Scientist: Which surface of the target does this binder cover?

Colleague: A mostly helical face of the transcriptional repressor NrdR from Brucella melitensis biotype 2, where nonpolar side chains lie among charged ones. All structures and outcomes here are a model's predictions, with no assay behind them.

Scientist: The target sequence is: MRCPYCQSEDTQVKDSRPAEDGAVIRRRRVCSVCGGRFTTFERVQLRDLMVVKKSGRRVPFDRDKLTRSIEVALRKRDVDSERVERAISGIVRQLESAGEAEVTSDEIGRLAMDALKGIDDIAYIRFASVYRNFSKAVDFHNVIDELTVSETGDNLET

The starting design, a three-helix minibinder of 64 residues, is: QKEEEEERRIRRKKRKIIRELKKDEKGLGDILERYLDNPRDNEKDDKKLKEYNKKLYEEIFEKL

Predicted starting complex, target first:
């Protein structure tokens, strides 16, 4: 493993422990050249899961691409990064439990939208506008209605 | 009546959400606020919403 500080390949694993209920191996590493310490995470990659785009093109599922899409929806939002990571892991687990070799980008979008509803209203609205292809103000207001009807007890400050 | 009070409460919550959205997406938020105040079709605003949605689609689904 290449050192992230000095780029030397002379690094050693000093400790390996299970994490995330055994789904991840956390490894603590030390660089022999600069003495830098860093942590790596090892997890199973689902090589057989393919995403079918709306164009019909098939691409491998990529957790980092899902992460970036959710981060676009969360732009300028102040949301805890661990909460976001747990949501992404939940989506991946749902895809794994379905047992299918292929998944549509629409199905991934549905799971992402459901997760964002539990995280941030603004990110949910942004994602829903794309997922449901909004074109009018009423479309957005219908989604906002969903949020206001299902949430009670909030005070109006302004 | 309870239905009128509930409608006012929902309207206040919607306005709170729209104010929060305006902080990040002012153009979108302004359109939604105007619609909340006077619900009617507006072809100029619809065109802007379609452009907003197309841009956001490219950022979100092109990466999935």
């Amino acid at each position: 493993m290449r050192c992230p500080y000095c780029q030397s390949e002379d690094t050693q694993v000093k400790d390996s422990r299970p994490a995330e209920d055994g789904a991840v191996i956390r490894r603590r590493r030390v660089c022999s050249v600069c003495g830098g310490r860093f942590t790596t995470f090892e997890r199973v990659q689902l090589r057989d899961l393919m995403v079918v785009k709306k164009s019909g093109r098939r691409v491998p599922f990529d957790r980092d691409k899902l992460t970036r899409s959710i981060e676009v929806a969360l732009r300028k939002r102040d949301v805890d990064s661990e909460r976001v990571e747990r949501a992404i892991s939940g989506i991946v687990r749902q895809l794994e439990s379905a047992g299918e070799a292929e998944v549509t980008s629409d199905e991934i979008g549905r799971l992402a939208m459901d997760a964002l509803k539990g995280i941030d209203d603004i990110a949910y609205i942004r994602f829903a506008s794309v997922y449901r292809n909004f074109s009018k103000a009423v479309d957005f207001h219908n989604v906002i209605d969903e949020l206001t009807v299902s949430e009670t007890g909030d005070n109006l400050e302004t | 009546q309870k239905e009128e009070e509930e409608e006012r409460r929902i309207r206040r919550k919607k306005r709170k959400i729209i104010r929060e959205l305006k902080k990040d997406e002012k153009g979108l938020g302004d359109i939604l606020e105007r619609y909340l105040d006077n619900p009617r079709d507006n072809e100029k605003d619809d065109k802007k919403l379609k452009e907003y949605n197309k841009k956001l689609y490219e950022e979100i689904f092109e990466k999935l």

The first round combines K14L and F61L. What do those binder residues touch?

Colleague: K14, in helix 1, forms a salt bridge with target D145, hydrogen-bonds to H141 and meets I144 and T148. F61, in helix 3, rests on target V130 and Y131. The pair is predicted to diminish binding. L14 keeps only H141 and I144, while L61 meets F127 and V130. Losing the lysine's polar bonds may be the cost.

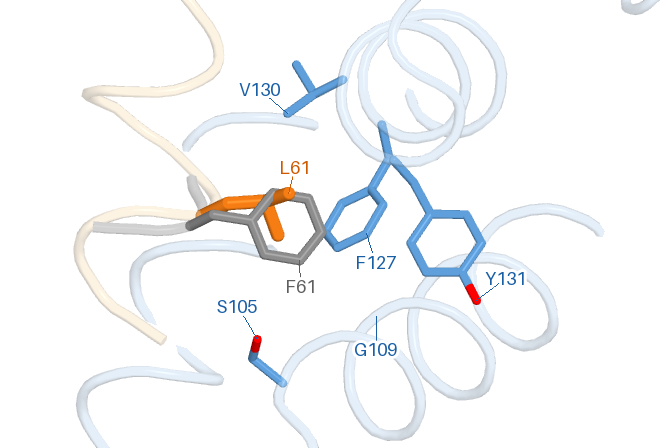
F61L near target F127, V130 and Y131, with the old side chain gray, the new one orange and target residues blue. The close-ups each come from a single predicted structure, whose polar contacts are dashed; the discussion ignores those that don't recur across predictions.

Scientist: What about K14L with L32Y?

Colleague: L32, in helix 2, lies against target A137, F140 and H141. This design is inferior by the score to the template, the best design so far. Y32 hydrogen-bonds to H141 but leaves A137 and F140, and L14 again lacks the salt bridge. Either could be responsible.

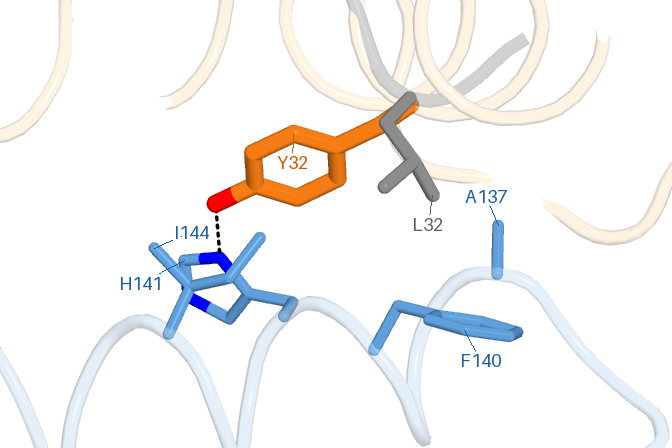
L32Y beside target A137, F140, H141 and I144.

Scientist: And F61L alone, at target V130 and Y131?

Colleague: The score holds steady. Leucine keeps both contacts, which points to K14L as the likelier liability in the first round.

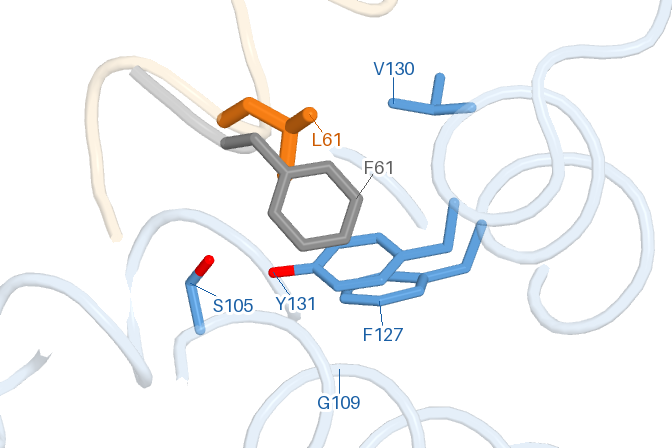
F61L with target F127, V130 and Y131.

Scientist: What does R19N do in helix 1?

Colleague: R19 has no lasting contact with the target. Predicted binding is unchanged, and asparagine finds no partner either.

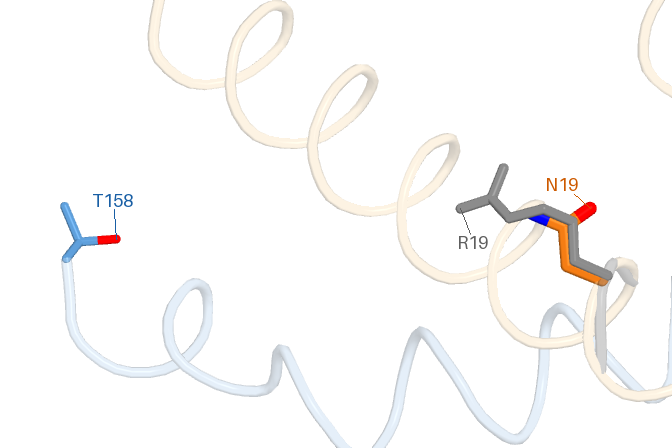
R19N with target T158.

Scientist: Next come L49V and N53V, both in helix 3.

Colleague: L49 touches target K136, A137 and F140, while N53 hydrogen-bonds to S129, N133 and the V130 backbone. Together they are predicted to boost binding, and this becomes the template. V49 meets S135, K136 and F140, and V53 meets S129, F134 and F140. Nonpolar contact with the phenylalanines may outweigh hydrogen bonds that water could also supply, though neither substitution is isolated.

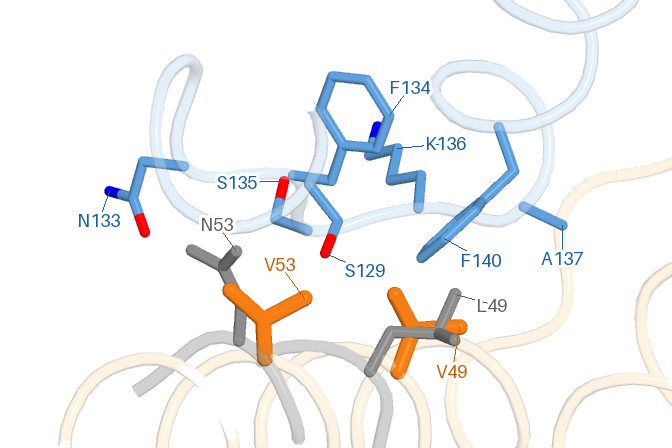
L49V and N53V among target S129, F134, S135, K136 and F140.

Scientist: How does Y57F fare?

Colleague: Y57, in helix 3, leans on target V130. The result is level with the template. Phenylalanine keeps that contact, so the hydroxyl seems dispensable.

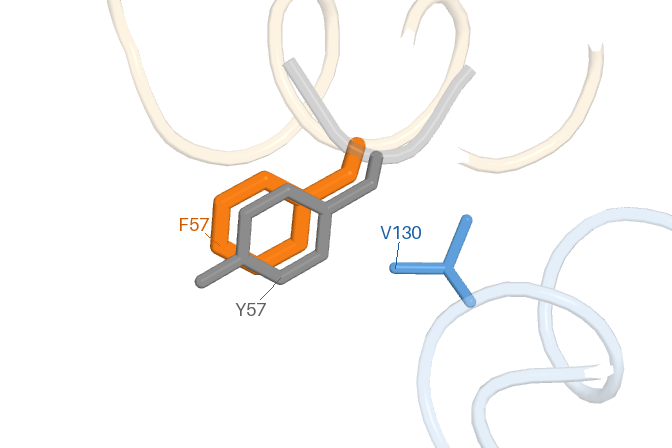
Y57F beside target V130.

Scientist: And E20S with L56M?

Colleague: E20, in helix 1, pairs with target R77 and touches I122; L56, in helix 3, touches R126 and V130. Predicted binding stays about the same. S20 retains only I122 and M56 only V130, suggesting that the lost contacts contribute little.

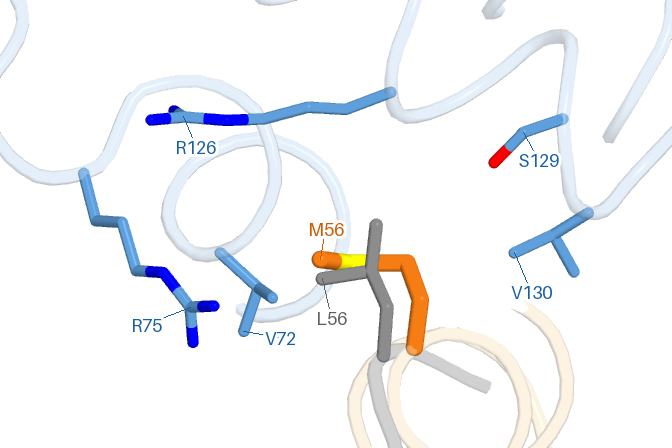
L56M near target R126 and V130.

Scientist: What happens with E6H and L32V?

Colleague: E6, early in helix 1, grazes target T152. L32 touches A137 and F140 and has a backbone hydrogen bond with H141. The score hardly moves. H6 settles against T152 and V32 keeps just F140, so a smaller residue seems tolerable there.

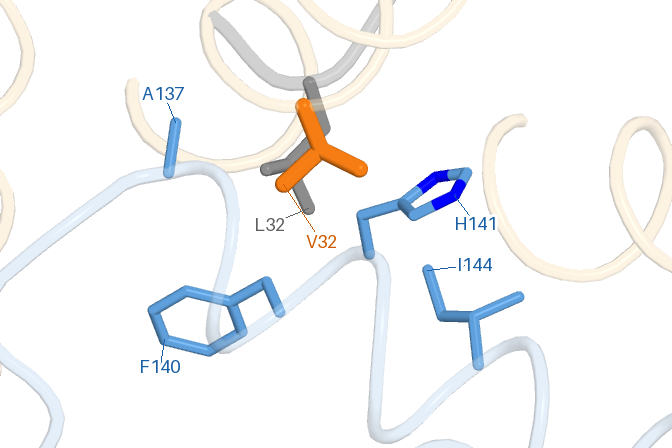
L32V near target A137, F140 and H141.

Scientist: Suppose that leucine changes through L32T, along with K63Y.

Colleague: K63, in the binder's tail, touches target R68 and V72. The pair leaves predicted binding much as it is. T32 only skims F140 and I144, while Y63 meets K65, R68 and S69. A loss and a gain could be cancelling, or both may be minor.

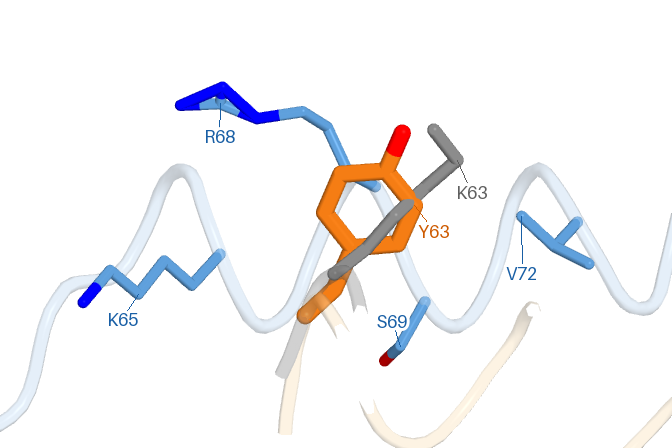
K63Y among target K65, R68, S69 and V72.

Scientist: What about I18W in helix 1?

Colleague: I18 makes only glancing contact with target H141 and I144. The substitution is inferior by the score. Tryptophan reaches H141, but binder D24 loses target K76 and binder V53 loses F140, while other contacts appear along helix 1. The bulky ring may shift how the binder sits.

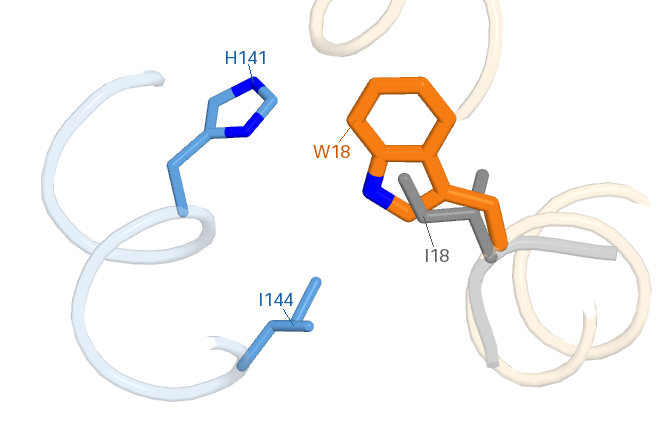
I18W beside target H141 and I144.

Scientist: And E6M, where the glutamate grazes target T152?

Colleague: It makes no real difference to the score. Methionine brushes T152 just as lightly.

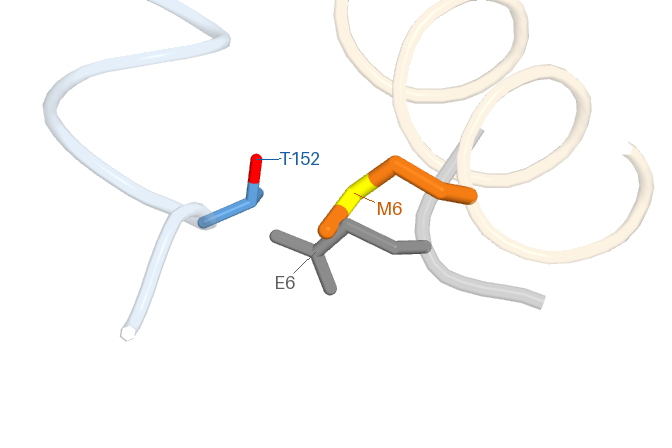
E6M near target T152.

Scientist: Then E6K with D24Q?

Colleague: D24, at the end of helix 1, touches target K76 and forms salt bridges with R77 and R126. The design ties with the template. K6 rests on T152, and Q24 only skirts the basic patch. Those salt bridges appear expendable, perhaps because water competes for them.

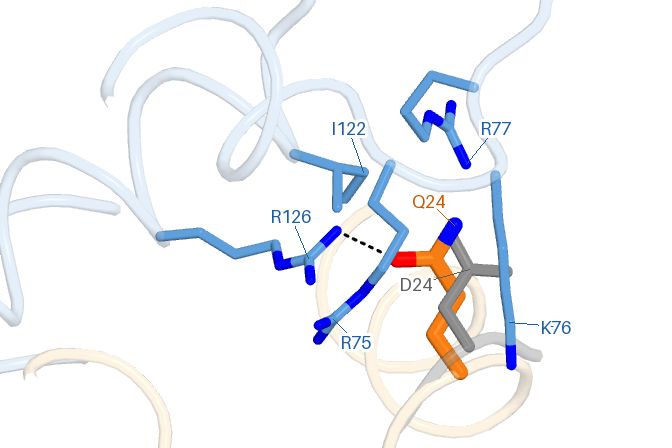
D24Q near target R75, K76, R77 and R126.

Scientist: How do L21V and K50R fare?

Colleague: L21, in helix 1, contacts target I122, and K50, in helix 3, contacts S135. No clear change in binding is predicted. V21 nearly loses I122, while R50 adds a hydrogen bond to the S135 backbone.

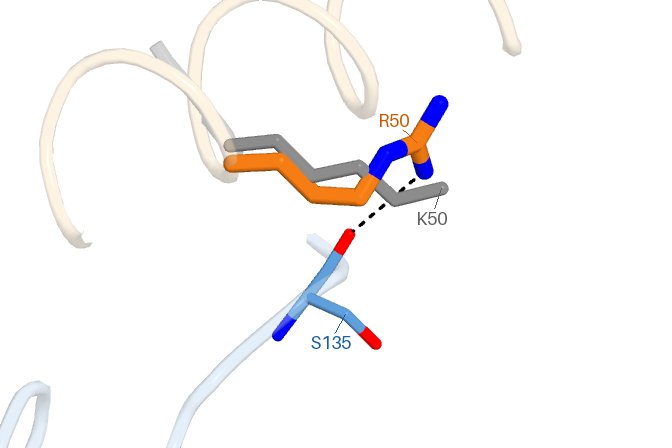
K50R beside target S135.

Scientist: What does L21V do by itself?

Colleague: It too scores like the template. The shorter side chain again hardly reaches target I122, so K50R is probably not masking a loss.

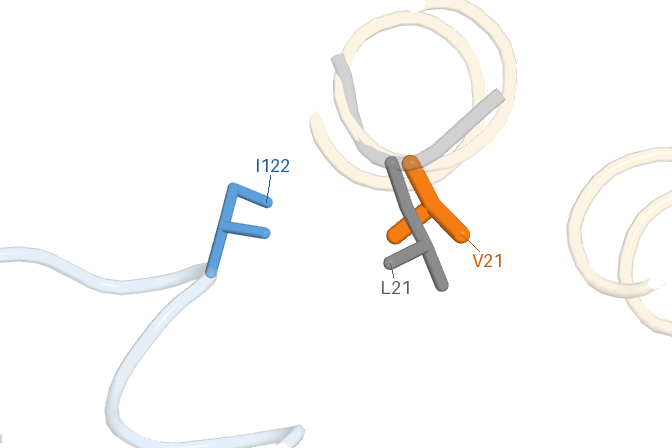
L21V near target I122.

Scientist: Next is V49Q with F61L.

Colleague: V49 sits against target S135, K136 and F140, and F61 now touches only V130. This design is far inferior by the score. L61 keeps V130, and Q49 hydrogen-bonds to the backbone of K136 and A137. Since F61L is neutral on the earlier template, glutamine is the likely cause. Burying its amide beside F140 may cost more than those bonds repay.

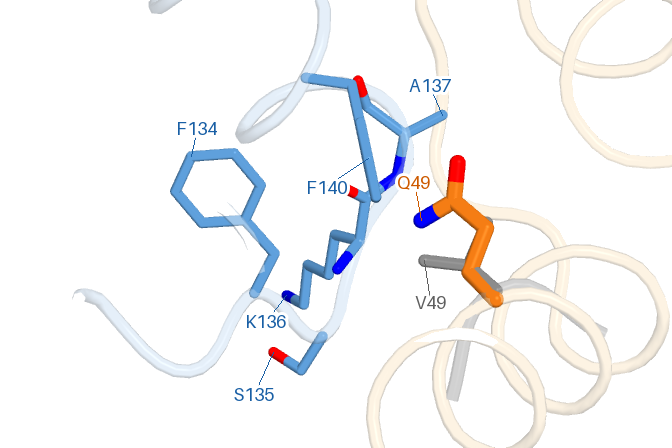
V49Q among target S135, K136, A137 and F140.

Scientist: What about L21I with D24V?

Colleague: L21 touches target I122, and D24 has K76 and its salt bridges with R77 and R126. The combination is superior by the score and becomes the template. I21 reaches both I122 and I125, while V24 lies against K76 and R126. Those basic side chains have nonpolar stems, which may suit valine, but the credit cannot be divided.

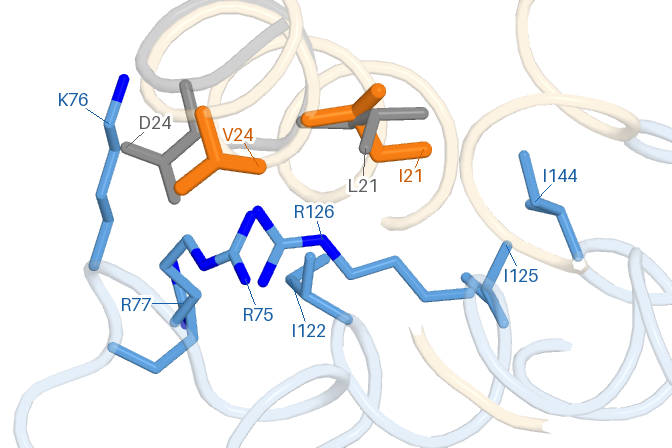
L21I and D24V near target K76, R77, I122, I125 and R126.

Scientist: And K13V with Y57E?

Colleague: K13, in helix 1, touches target T148, and Y57 touches V130. Predicted binding is essentially unaltered. Both replacements keep those contacts despite very different chemistry, so these positions seem permissive.

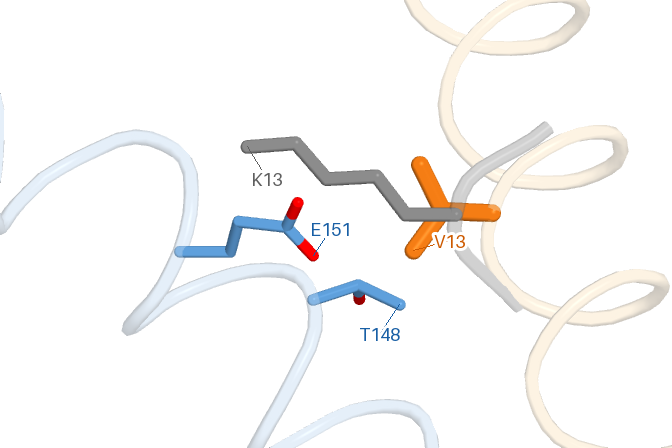
K13V near target T148 and E151.

Scientist: What does I60M do?

Colleague: I60, late in helix 3, touches target V72, F127 and V130, with a backbone hydrogen bond to S69. The substitution is predicted to boost binding and is kept. Methionine retains the three nonpolar partners and adds side-chain contact with S69 and A73. Its longer, flexible chain probably fills this hollow between target helices more fully.

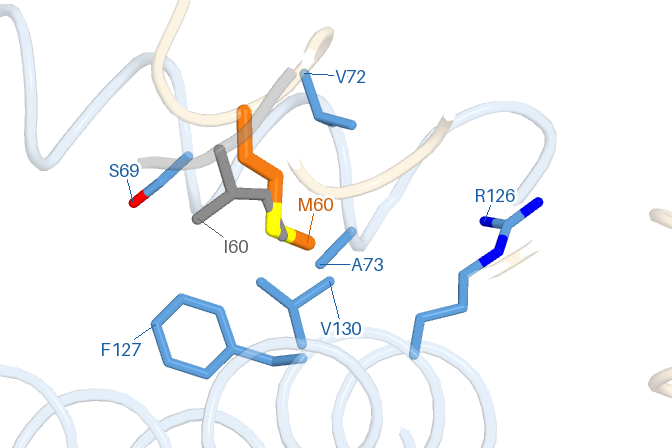
I60M among target S69, V72, A73, F127 and V130.

Scientist: So which design is best overall?

Colleague: The one carrying L21I, D24V, L49V, N53V and I60M. It is far superior to the start by the score, with a confidently predicted interface. Its sequence is: QKEEEEERRIRRKKRKIIREIKKVEKGLGDILERYLDNPRDNEKDDKKVKEYVKKLYEEMFEKL

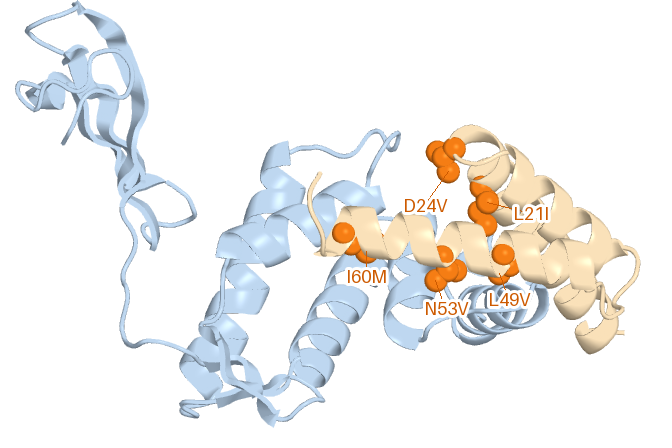
The final complex, with the target pale blue, the binder pale orange and the side chains that differ from the start as orange spheres.

Scientist: What does this target want from a binder?

Colleague: The predictions favor nonpolar side chains at three sites. Binder valines 49 and 53 cover the area around target F134 and F140, and methionine 60 fits among V72, A73, F127 and V130. Isoleucine 21 and valine 24 suit target I122 and the stems of K76 and R126. Binder K14, paired with target D145, seems worth keeping, while positions 6, 13, 19 and 57 look tolerant. The predictions argue against tryptophan at 18, probably against leucine at 14, and most strongly against glutamine at 49, a case where extra hydrogen bonds accompany a much poorer design.